A binder at this site on NusB, a transcription antitermination protein from Calditrichota, faced a mixed chemical problem. The helices exposed aromatic and aliphatic side chains among charged ones, so covering the oily surface risked stripping water from polar groups without giving them new partners.

Target sequence: MLSRRLARRMALQILFANEFLREDIHSVAERVAESLNEQITPFTFDLLNKTVDKEDELNDLIRQHLRNWDYKRVAVLDRVLIRMALCEIVYFPDIPVEVTINEALEISKDFSNLKSRRFVNGILDSIYKELKSANRLSKNNHLAIALNHKQKTHSKGSPP

Starting binder, a 123-residue nanobody: EVQLVESGGRLVRTGGSLRLSCAASGFTEGILYAGWFRQAPGKEREVVAAILINNGWTTHASFVKGRFTISRDNAKNTVYLQMNSLKPEDTAVYYCAATSREGYTVGEPFPYWGQGTQVTVSS

The predicted pose of the binder on its target:
């Protein structure tokens, strides 16, 4: 099975390309998958389509939480990564939030910039805490969705 | 001051090849990603290819059809576009564009631009 980490990395690359390629996103997705010698999984399609479909809502939520960060100083790649991760948090009830945040931080290592990782971690953590306190997360209340926990715990909290 | 300087544009025959270079300077934290764009007279500027500097992710526009390859040489702070099998419709001014690792422009994937280099492909 193609790992969900590889699927998220592919989705990010496609969403980033979509910011400047004025082409059908599924055509872009096929070319990216081909260049990586990978197939596009159903999870990748779901993540892409929902992130694009909910873009305005996701962007509004992000802007509301940029209190100490100037939105216009945020790199497009960081915004796309955060938007994709937030889409998982809000719209994928079977994926634990801590899995999504850890995966976003792992992908952000491709930027190698400590500022980017701190920004991604800070904004996602801020949004998560607010949504959790407001009971706005539609996650499985049993919390023991072992599918995602057992593979991704390795439970290192992200530094602030 | 940040600068992107393109070079290598010239007149070539159909079927020929060119290599464009984009030398980057003044980026204190380095470049996060770069791209090549082109603009033919009377047309909108369009992306040709893009590259994420750290991990080498590349994306090419569909019209490239395997003819162009974006690459980088991090030691020289330079991004390249190798253009093969050139056609008259590839005639355009080619621009290098990039963002710094700090990324400071809302709504703009590429806040920094070079002055362009002319590529002309004769029939």
């Amino acid at each position: 099975m193609l790992s969900r980490r590889l699927a998220r990395r592919m989705a990010l690359q496609i969403l980033f390309a979509n910011e400047f390629l004025r082409e059908d996103i599924h055509s872009v997705a096929e070319r990216v998958a081909e260049s990586l010698n990978e197939q596009i999984t159903p999870f990748t399609f779901d993540l892409l389509n929902k992130t694009v479909d909910k873009e305005d809502e996701l962007n509004d939520l992000i802007r509301q939480h940029l209190r100490n960060w100037d939105y216009k100083r945020v790199a497009v790649l960081d915004r796309v990564l955060i938007r994709m991760a937030l889409c998982e948090i809000v719209y994928f009830p079977d994926i634990p939030v801590e899995v999504t945040i850890n995966e976003a931080l792992e992908i952000s290592k491709d930027f190698s910039n400590l500022k980017s990782r701190r920004f991604v971690n800070g904004i996602l953590d801020s949004i998560y805490k607010e949504l959790k306190s407001a009971n706005r997360l539609s996650k499985n209340n049993h919390l023991a969705i072992a599918l995602n926990h057992k593979q991704k715990t390795h439970s290192k909290g992200s530094p602030p | 001051e940040v600068q992107l300087v393109e070079s290598g544009g010239r007149l070539v025959r159909t079927g020929g090849s060119l290599r464009l270079s984009c030398a980057a300077s003044g980026f204190t934290e380095g470049i996060l990603y770069a791209g090549w764009f082109r603009q033919a007279p009377g047309k909108e500027r369009e992306v040709v290819a893009a590259i994420l500097i750290n991990n080498g992710w590349t994306t090419h526009a569909s019209f490239v059809k395997g003819r162009f390859t974006i690459s980088r040489d991090n030691a020289k702070n330079t991004v390249y576009l190798q253009m093969n099998s050139l056609k008259p419709e590839d005639t355009a001014v080619y621009y290098c564009a990039a963002t710094s690792r700090e990324g400071y422009t809302v709504g703009e994937p590429f806040p920094y631009w070079g002055q362009g280099t002319q590529v002309t492909v004769s029939s």

All structures and outcomes here were computed, and experiments might show otherwise. Numbering ran sequentially along each chain, following no antibody scheme. Each variant was made from the current lead, the best binder up to that point.

## Variant 1: Y33->I/A50->Y/T58->L

Y33 in CDR1 lay against target F16. In CDR2, A50 touched target F20, and the T58 backbone hydrogen-bonded to target Q13. Together the mutations were predicted to disfavor complex formation strongly.

I33 still met target F16, and Y50 reached target F16, A17 and F20, but the Q13 bond vanished and binder V47 left F20. The bulky tyrosine may have crowded its neighbors, though its effect was not isolated.

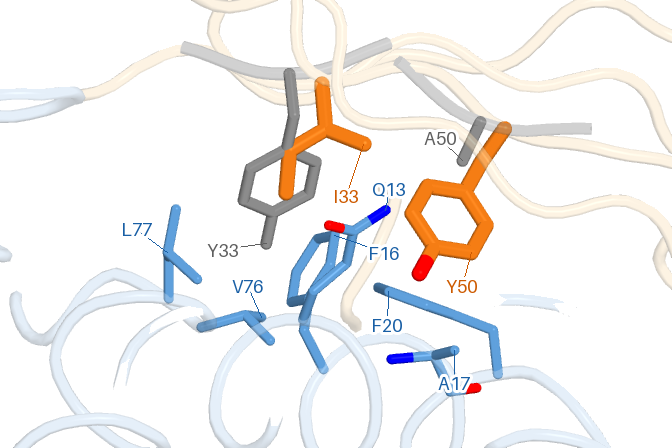
A50->Y and Y33->I, with old side chains gray, new ones orange, and target residues including F16, A17 and F20 blue. These views use one predicted model apiece and draw its polar contacts as dashes; the text goes by what most predictions agree on, which may be fewer bonds.

## Variant 2: Y104->V

Y104 in CDR3 only grazed target K72, R73 and V74. With valine in place, predicted binding was about the same as for the current lead.

V104 rested on target A75, apparently exchanging one marginal contact for another.

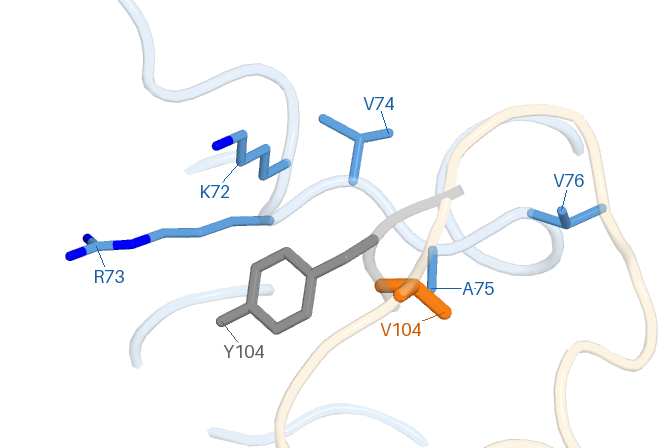
Y104->V beside target residues K72 through V76.

## Variant 3: Y33->L

Leucine replaced the ring lying on target F16. This variant was predicted to lose affinity.

L33 touched target F16 and F20, while binder L32 lost target F111. A branched side chain perhaps supported this region less well than a flat ring, despite being hydrophobic.

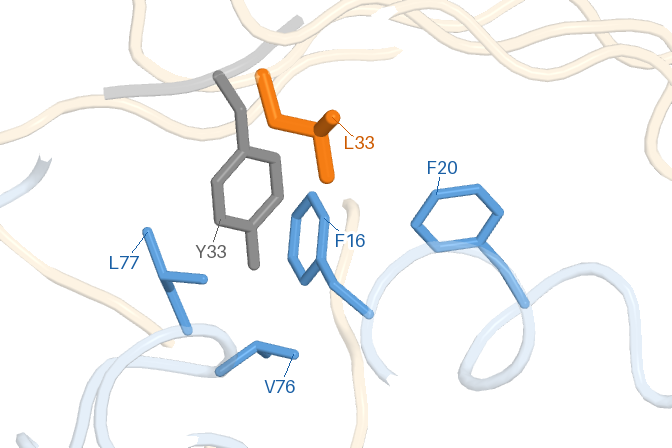
Y33->L with target F16, F20, V76 and L77.

## Variant 4: Y104->F

This mutation removed the hydroxyl from the tyrosine skimming target K72 to V74. Modelled engagement of the target was essentially unchanged.

F104 met target W69 and K115, and the binder's G107 backbone bonded to target R79, while binder V106 left target Y71. Position 104 again seemed tolerant.

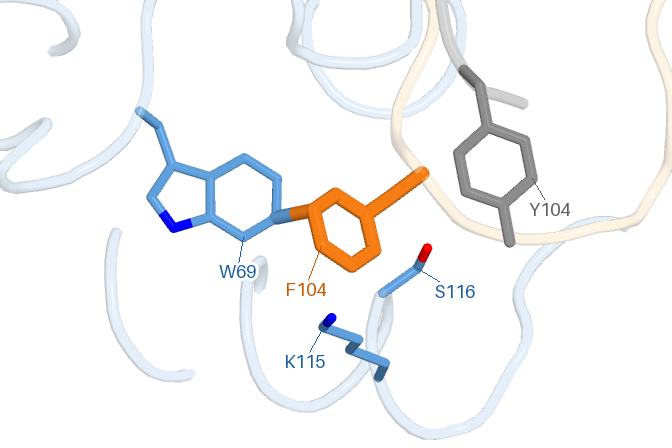
Y104->F near target W69, K115 and S116, with the old binder superimposed on the new pose.

## Variant 5: T59->N/R101->E/F110->W

T59 in CDR2 touched target A17. In CDR3, the R101 backbone bonded to target N113, and F110 leaned on target F20. The computed verdict was a loss.

N59 kept its contact, but E101 only brushed target N113, W110 found no stable partner, and binder N54 lost its bond to the target D110 backbone. Tryptophan may have fitted poorly, although any of the mutations could have contributed.

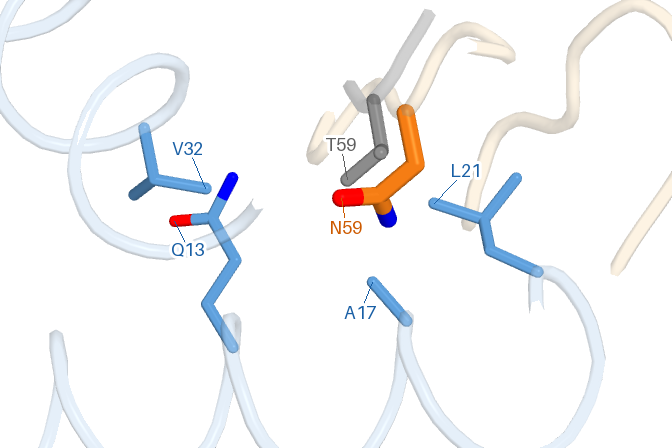
T59->N among target Q13, A17, L21 and V32.

## Variant 6: L32->I/V106->E/P109->Y

L32 in CDR1 contacted target F111. In CDR3, V106 lay on target Y71 and K72, pairing backbones with K72, while P109 grazed target E19 and V76. Predicted binding weakened greatly.

Y109 engaged target E19 and V76, but I32 lost its hold, and E106 traded the valine's contacts for a salt bridge with target R63. The new charge plausibly drew CDR3 away from the target loop.

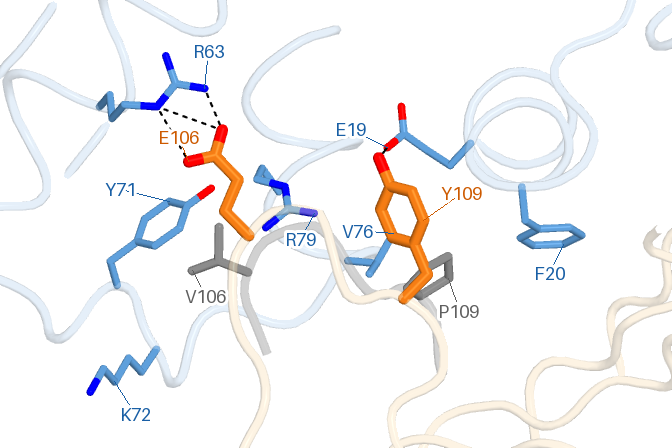
V106->E and P109->Y with target E19, R63, Y71, K72 and V76.

## Variant 7: N55->R/V106->L/F110->V

N55 in CDR2 scarcely reached target D110, V106 held target Y71 and K72, and F110 met target F20. In the prediction, the combination heavily disfavored complex formation.

No reliable bound arrangement emerged, so contacts could not explain the result.

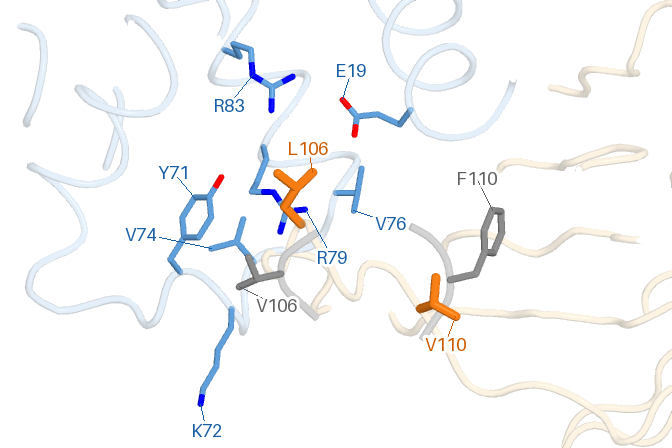
V106->L and F110->V, superimposed on the earlier design's pose, near target E19, Y71, K72 and V76.

## Variant 8: R101->Y/Y104->P/P109->L

R101 bonded through its backbone to target N113. Y104 lightly touched target K72 to V74, as P109 did target E19 and V76. With these mutations in place, predicted binding was stronger, and this variant replaced the starting design as the current lead.

Y101 lay against target S112 and N113 and bonded to the F111 backbone. L109 covered target E19, F20 and V76, while P104 made no lasting contact. The binder's G107 backbone gained bonds to target K72 and R79. Fuller packing at 101 and 109 or a stiffer loop could have helped, but no single mutation could be credited.

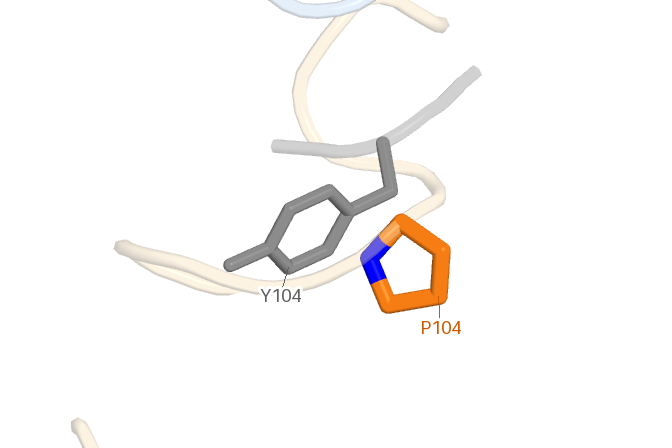
Y104->P, with the old binder superimposed on the new pose and no target residue near enough to draw.

## Variant 9: Y33->L/L52->N/F110->L

Y33 contacted target F16, L52 in CDR2 sat among target F16, L77 and F111, and F110 touched target F20. The variant lost predicted affinity.

The pose shifted. Both new leucines found hydrophobic partners, but N52 retained only target F16. A polar amide probably suited this oily patch poorly, and Y33->L had already been unfavorable alone.

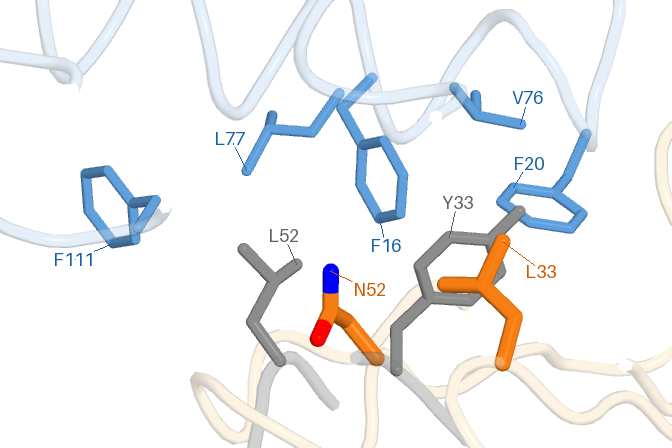
Y33->L and L52->N with target F16, V76, L77 and F111.

## Variant 10: L32->Q/W57->F/G107->N

L32 now only skimmed target L77 and F111. W57 in CDR2 lay on target Q13 and hydrogen-bonded to it, and the G107 backbone bonded to target K72 and R79. The modelled outcome was little change in engagement, so the current lead stayed.

F57 touched target Q13 without the bond. Q32, V106 and N107 gained bonds to the target backbone at F111, V76 and K72, respectively, while Y101 lost its bond to target F111. Gains and losses may have cancelled.

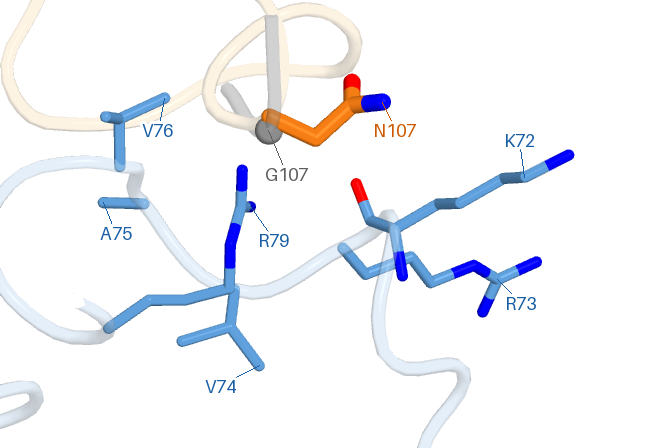
G107->N alongside target K72 through V76 and R79.

## Variant 11: L52->W

Tryptophan replaced the leucine nestled among target F16, L77 and F111. The verdict on predicted binding was a loss.

W52 no longer touched target F111, and binder Y101 and G107 lost their bonds to target F111 and K72. The indole was probably too large for the space.

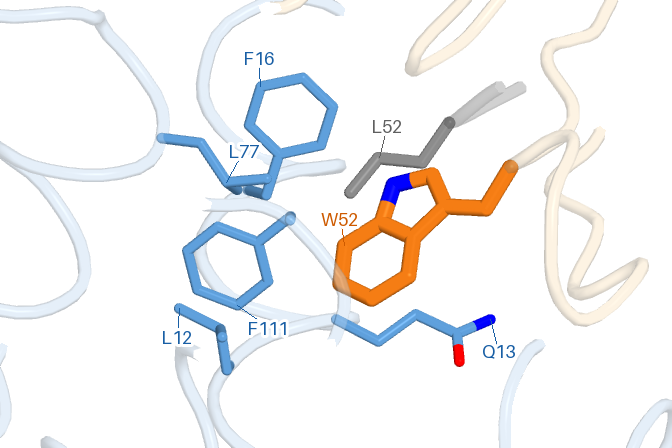
L52->W with target L12, Q13, F16, L77 and F111.

## Variant 12: G107->N

This time only the glycine bonded to target K72 and R79 was changed. Computed binding stayed roughly level with the current lead.

N107 merely brushed target V76 and R79, suggesting that those backbone bonds added little net stability. Interface hydrogen bonds often just replace bonds to water.

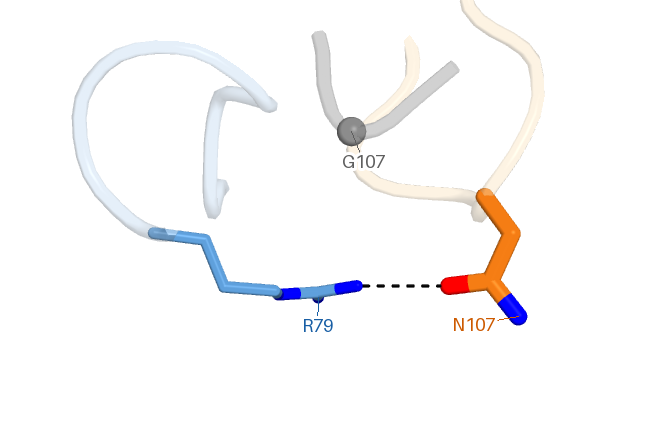
G107->N near target R79, with the old binder superimposed on the new pose.

## Variant 13: E102->D

E102 in CDR3 made only glancing contact with target N113 and K115. Shortening it by a methylene was predicted to favor complex formation, and the variant became the current lead.

D102 had no persistent target partner. However, binder L32 gained target S112 and N113, and binder Y33 gained target L77, although the bond from Y101 to target F111 disappeared. The benefit was probably indirect, perhaps a resettling of the loops.

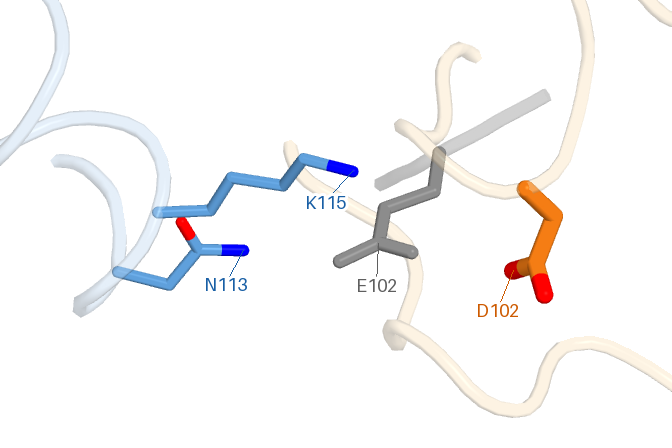
E102->D with target N113 and K115.

## Variant 14: W57->F

W57 both touched target Q13 and hydrogen-bonded to it. With phenylalanine in place, expected binding was weaker than for the current lead.

F57 contacted target Q13 and V32 but had no indole NH to donate, and the packing just gained by binder L32 and Y33 disappeared. Tryptophan may have helped set the binder's position. Variant 10 had tolerated this mutation, possibly because of its other changes or its earlier background.

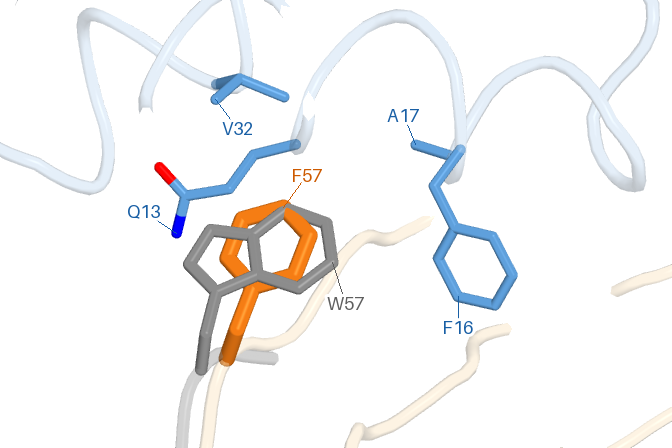
W57->F beside target Q13, F16, A17 and V32.

## Variant 15: W57->F/G103->V/T105->V

W57 held target Q13, whereas G103 and T105 in CDR3 had no regular target partners. The variant suffered a large loss of predicted affinity.

F57 spread over target Q13, A17 and V32, V103 stayed free, and V105 grazed target V74. Binder L32 and Y33 lost the same contacts as with W57->F alone. The contacts left the deeper loss unexplained, though the valines might have strained the loop.

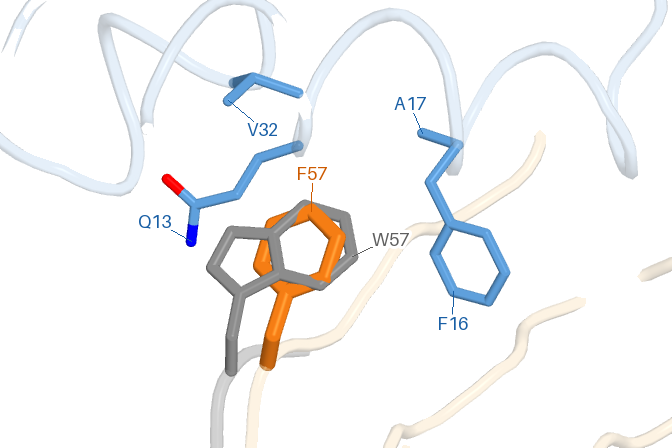
W57->F in the triple mutant, with target Q13, F16, A17 and V32.

## Variant 16: G103->V

G103, which lacked stable target contact, was now mutated alone. Predicted engagement hardly changed, and the mutation was not kept.

V103 also stayed off the target, so the loop apparently had room for it.

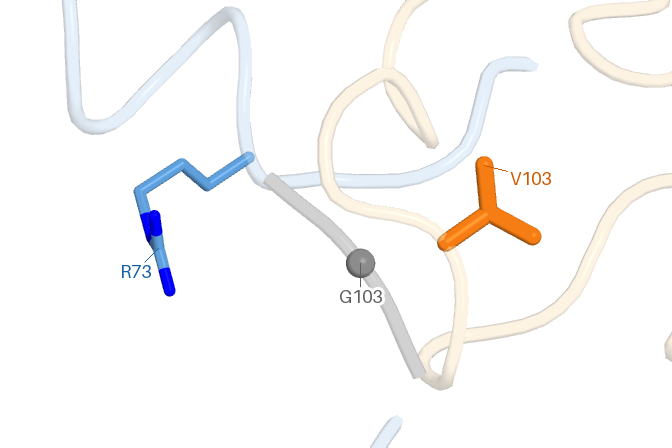
G103->V with target R73.

## Variant 17: L32->E/W57->F/G103->V

L32 rested on target S112 and N113, W57 bonded to target Q13, and G103 had no partner. The computed verdict was a heavy loss.

E32 moved to target A75 and bonded to the V76 and L77 backbone. F57 packed more widely without its bond, V103 brushed target R73, and binder N54 and N55 lost bonds to target K109 and D110. Partly burying a carboxylate may have added to the cost of W57->F, but L32->E was never tried alone.

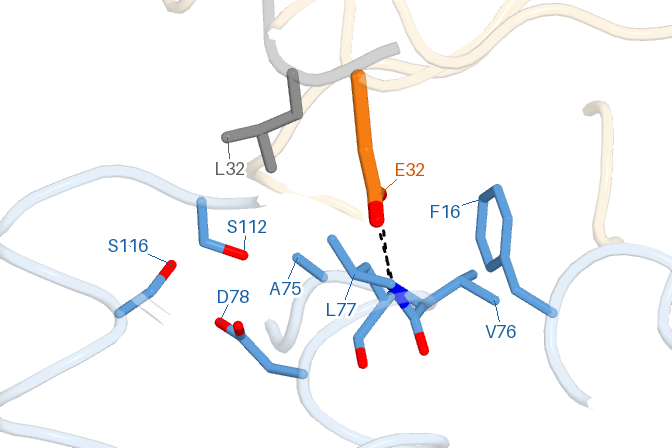
L32->E among target A75, V76, L77, D78 and S112.

## Variant 18: Y33->R

Y33 spanned target F16 and L77. With arginine there, modelled binding weakened.

R33 kept only target F16, while binder L32 lost target S112 and N113 and binder L52 lost target F111. Like leucine, arginine seemed unable to replace the ring's support for neighboring contacts.

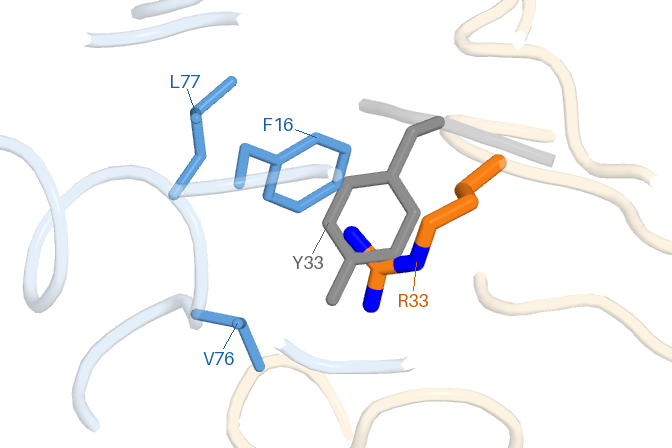
Y33->R with target F16, V76 and L77.

## The final design

The best design was variant 13, carrying R101->Y/E102->D/Y104->P/P109->L. It was predicted to bind far better than the starting nanobody, with a confidently modelled interface.

Final sequence: EVQLVESGGRLVRTGGSLRLSCAASGFTEGILYAGWFRQAPGKEREVVAAILINNGWTTHASFVKGRFTISRDNAKNTVYLQMNSLKPEDTAVYYCAATSYDGPTVGELFPYWGQGTQVTVSS

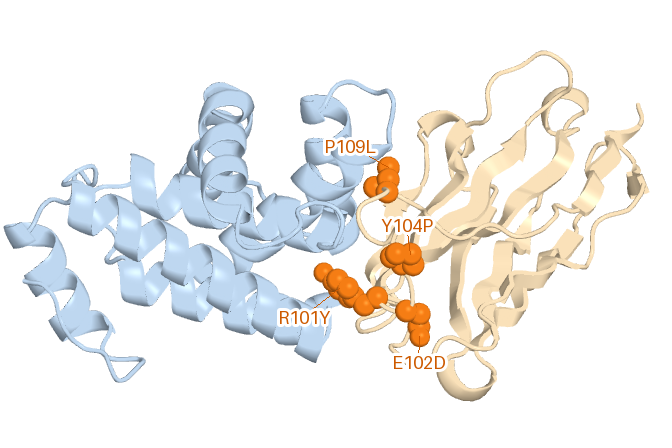
The final complex, with the target pale blue, the binder pale orange, and side chains that differ from the start as orange spheres.

The predictions favored well-fitted hydrophobic cover for target F16, F20, V76, L77 and F111. The binder supplied an aromatic Y33, medium-sized leucines at 52 and 109, and compact V47 and A50. Its V106 lay along target R73 and A75. In the final model, Y101 combined packing against target V74, A75, K115 and F119 with hydrogen bonds to D78 and the A75 backbone.

Around this core, the favored binder offered polar partners: W57 for target Q13, N54 and N55 for target D110, and framework H60 and S62 for target R31 and E23. Aspartate was preferred to glutamate at binder position 102, while 103, 104 and 107 tolerated the single mutations tried.

The predictions argued against leucine or arginine at binder position 33, a bulky ring at 52, and phenylalanine alone at 57. Less certainly, because the mutations came in groups, they also discouraged bulk at 50, a polar side chain at 52, and negative charge at 32 or 106.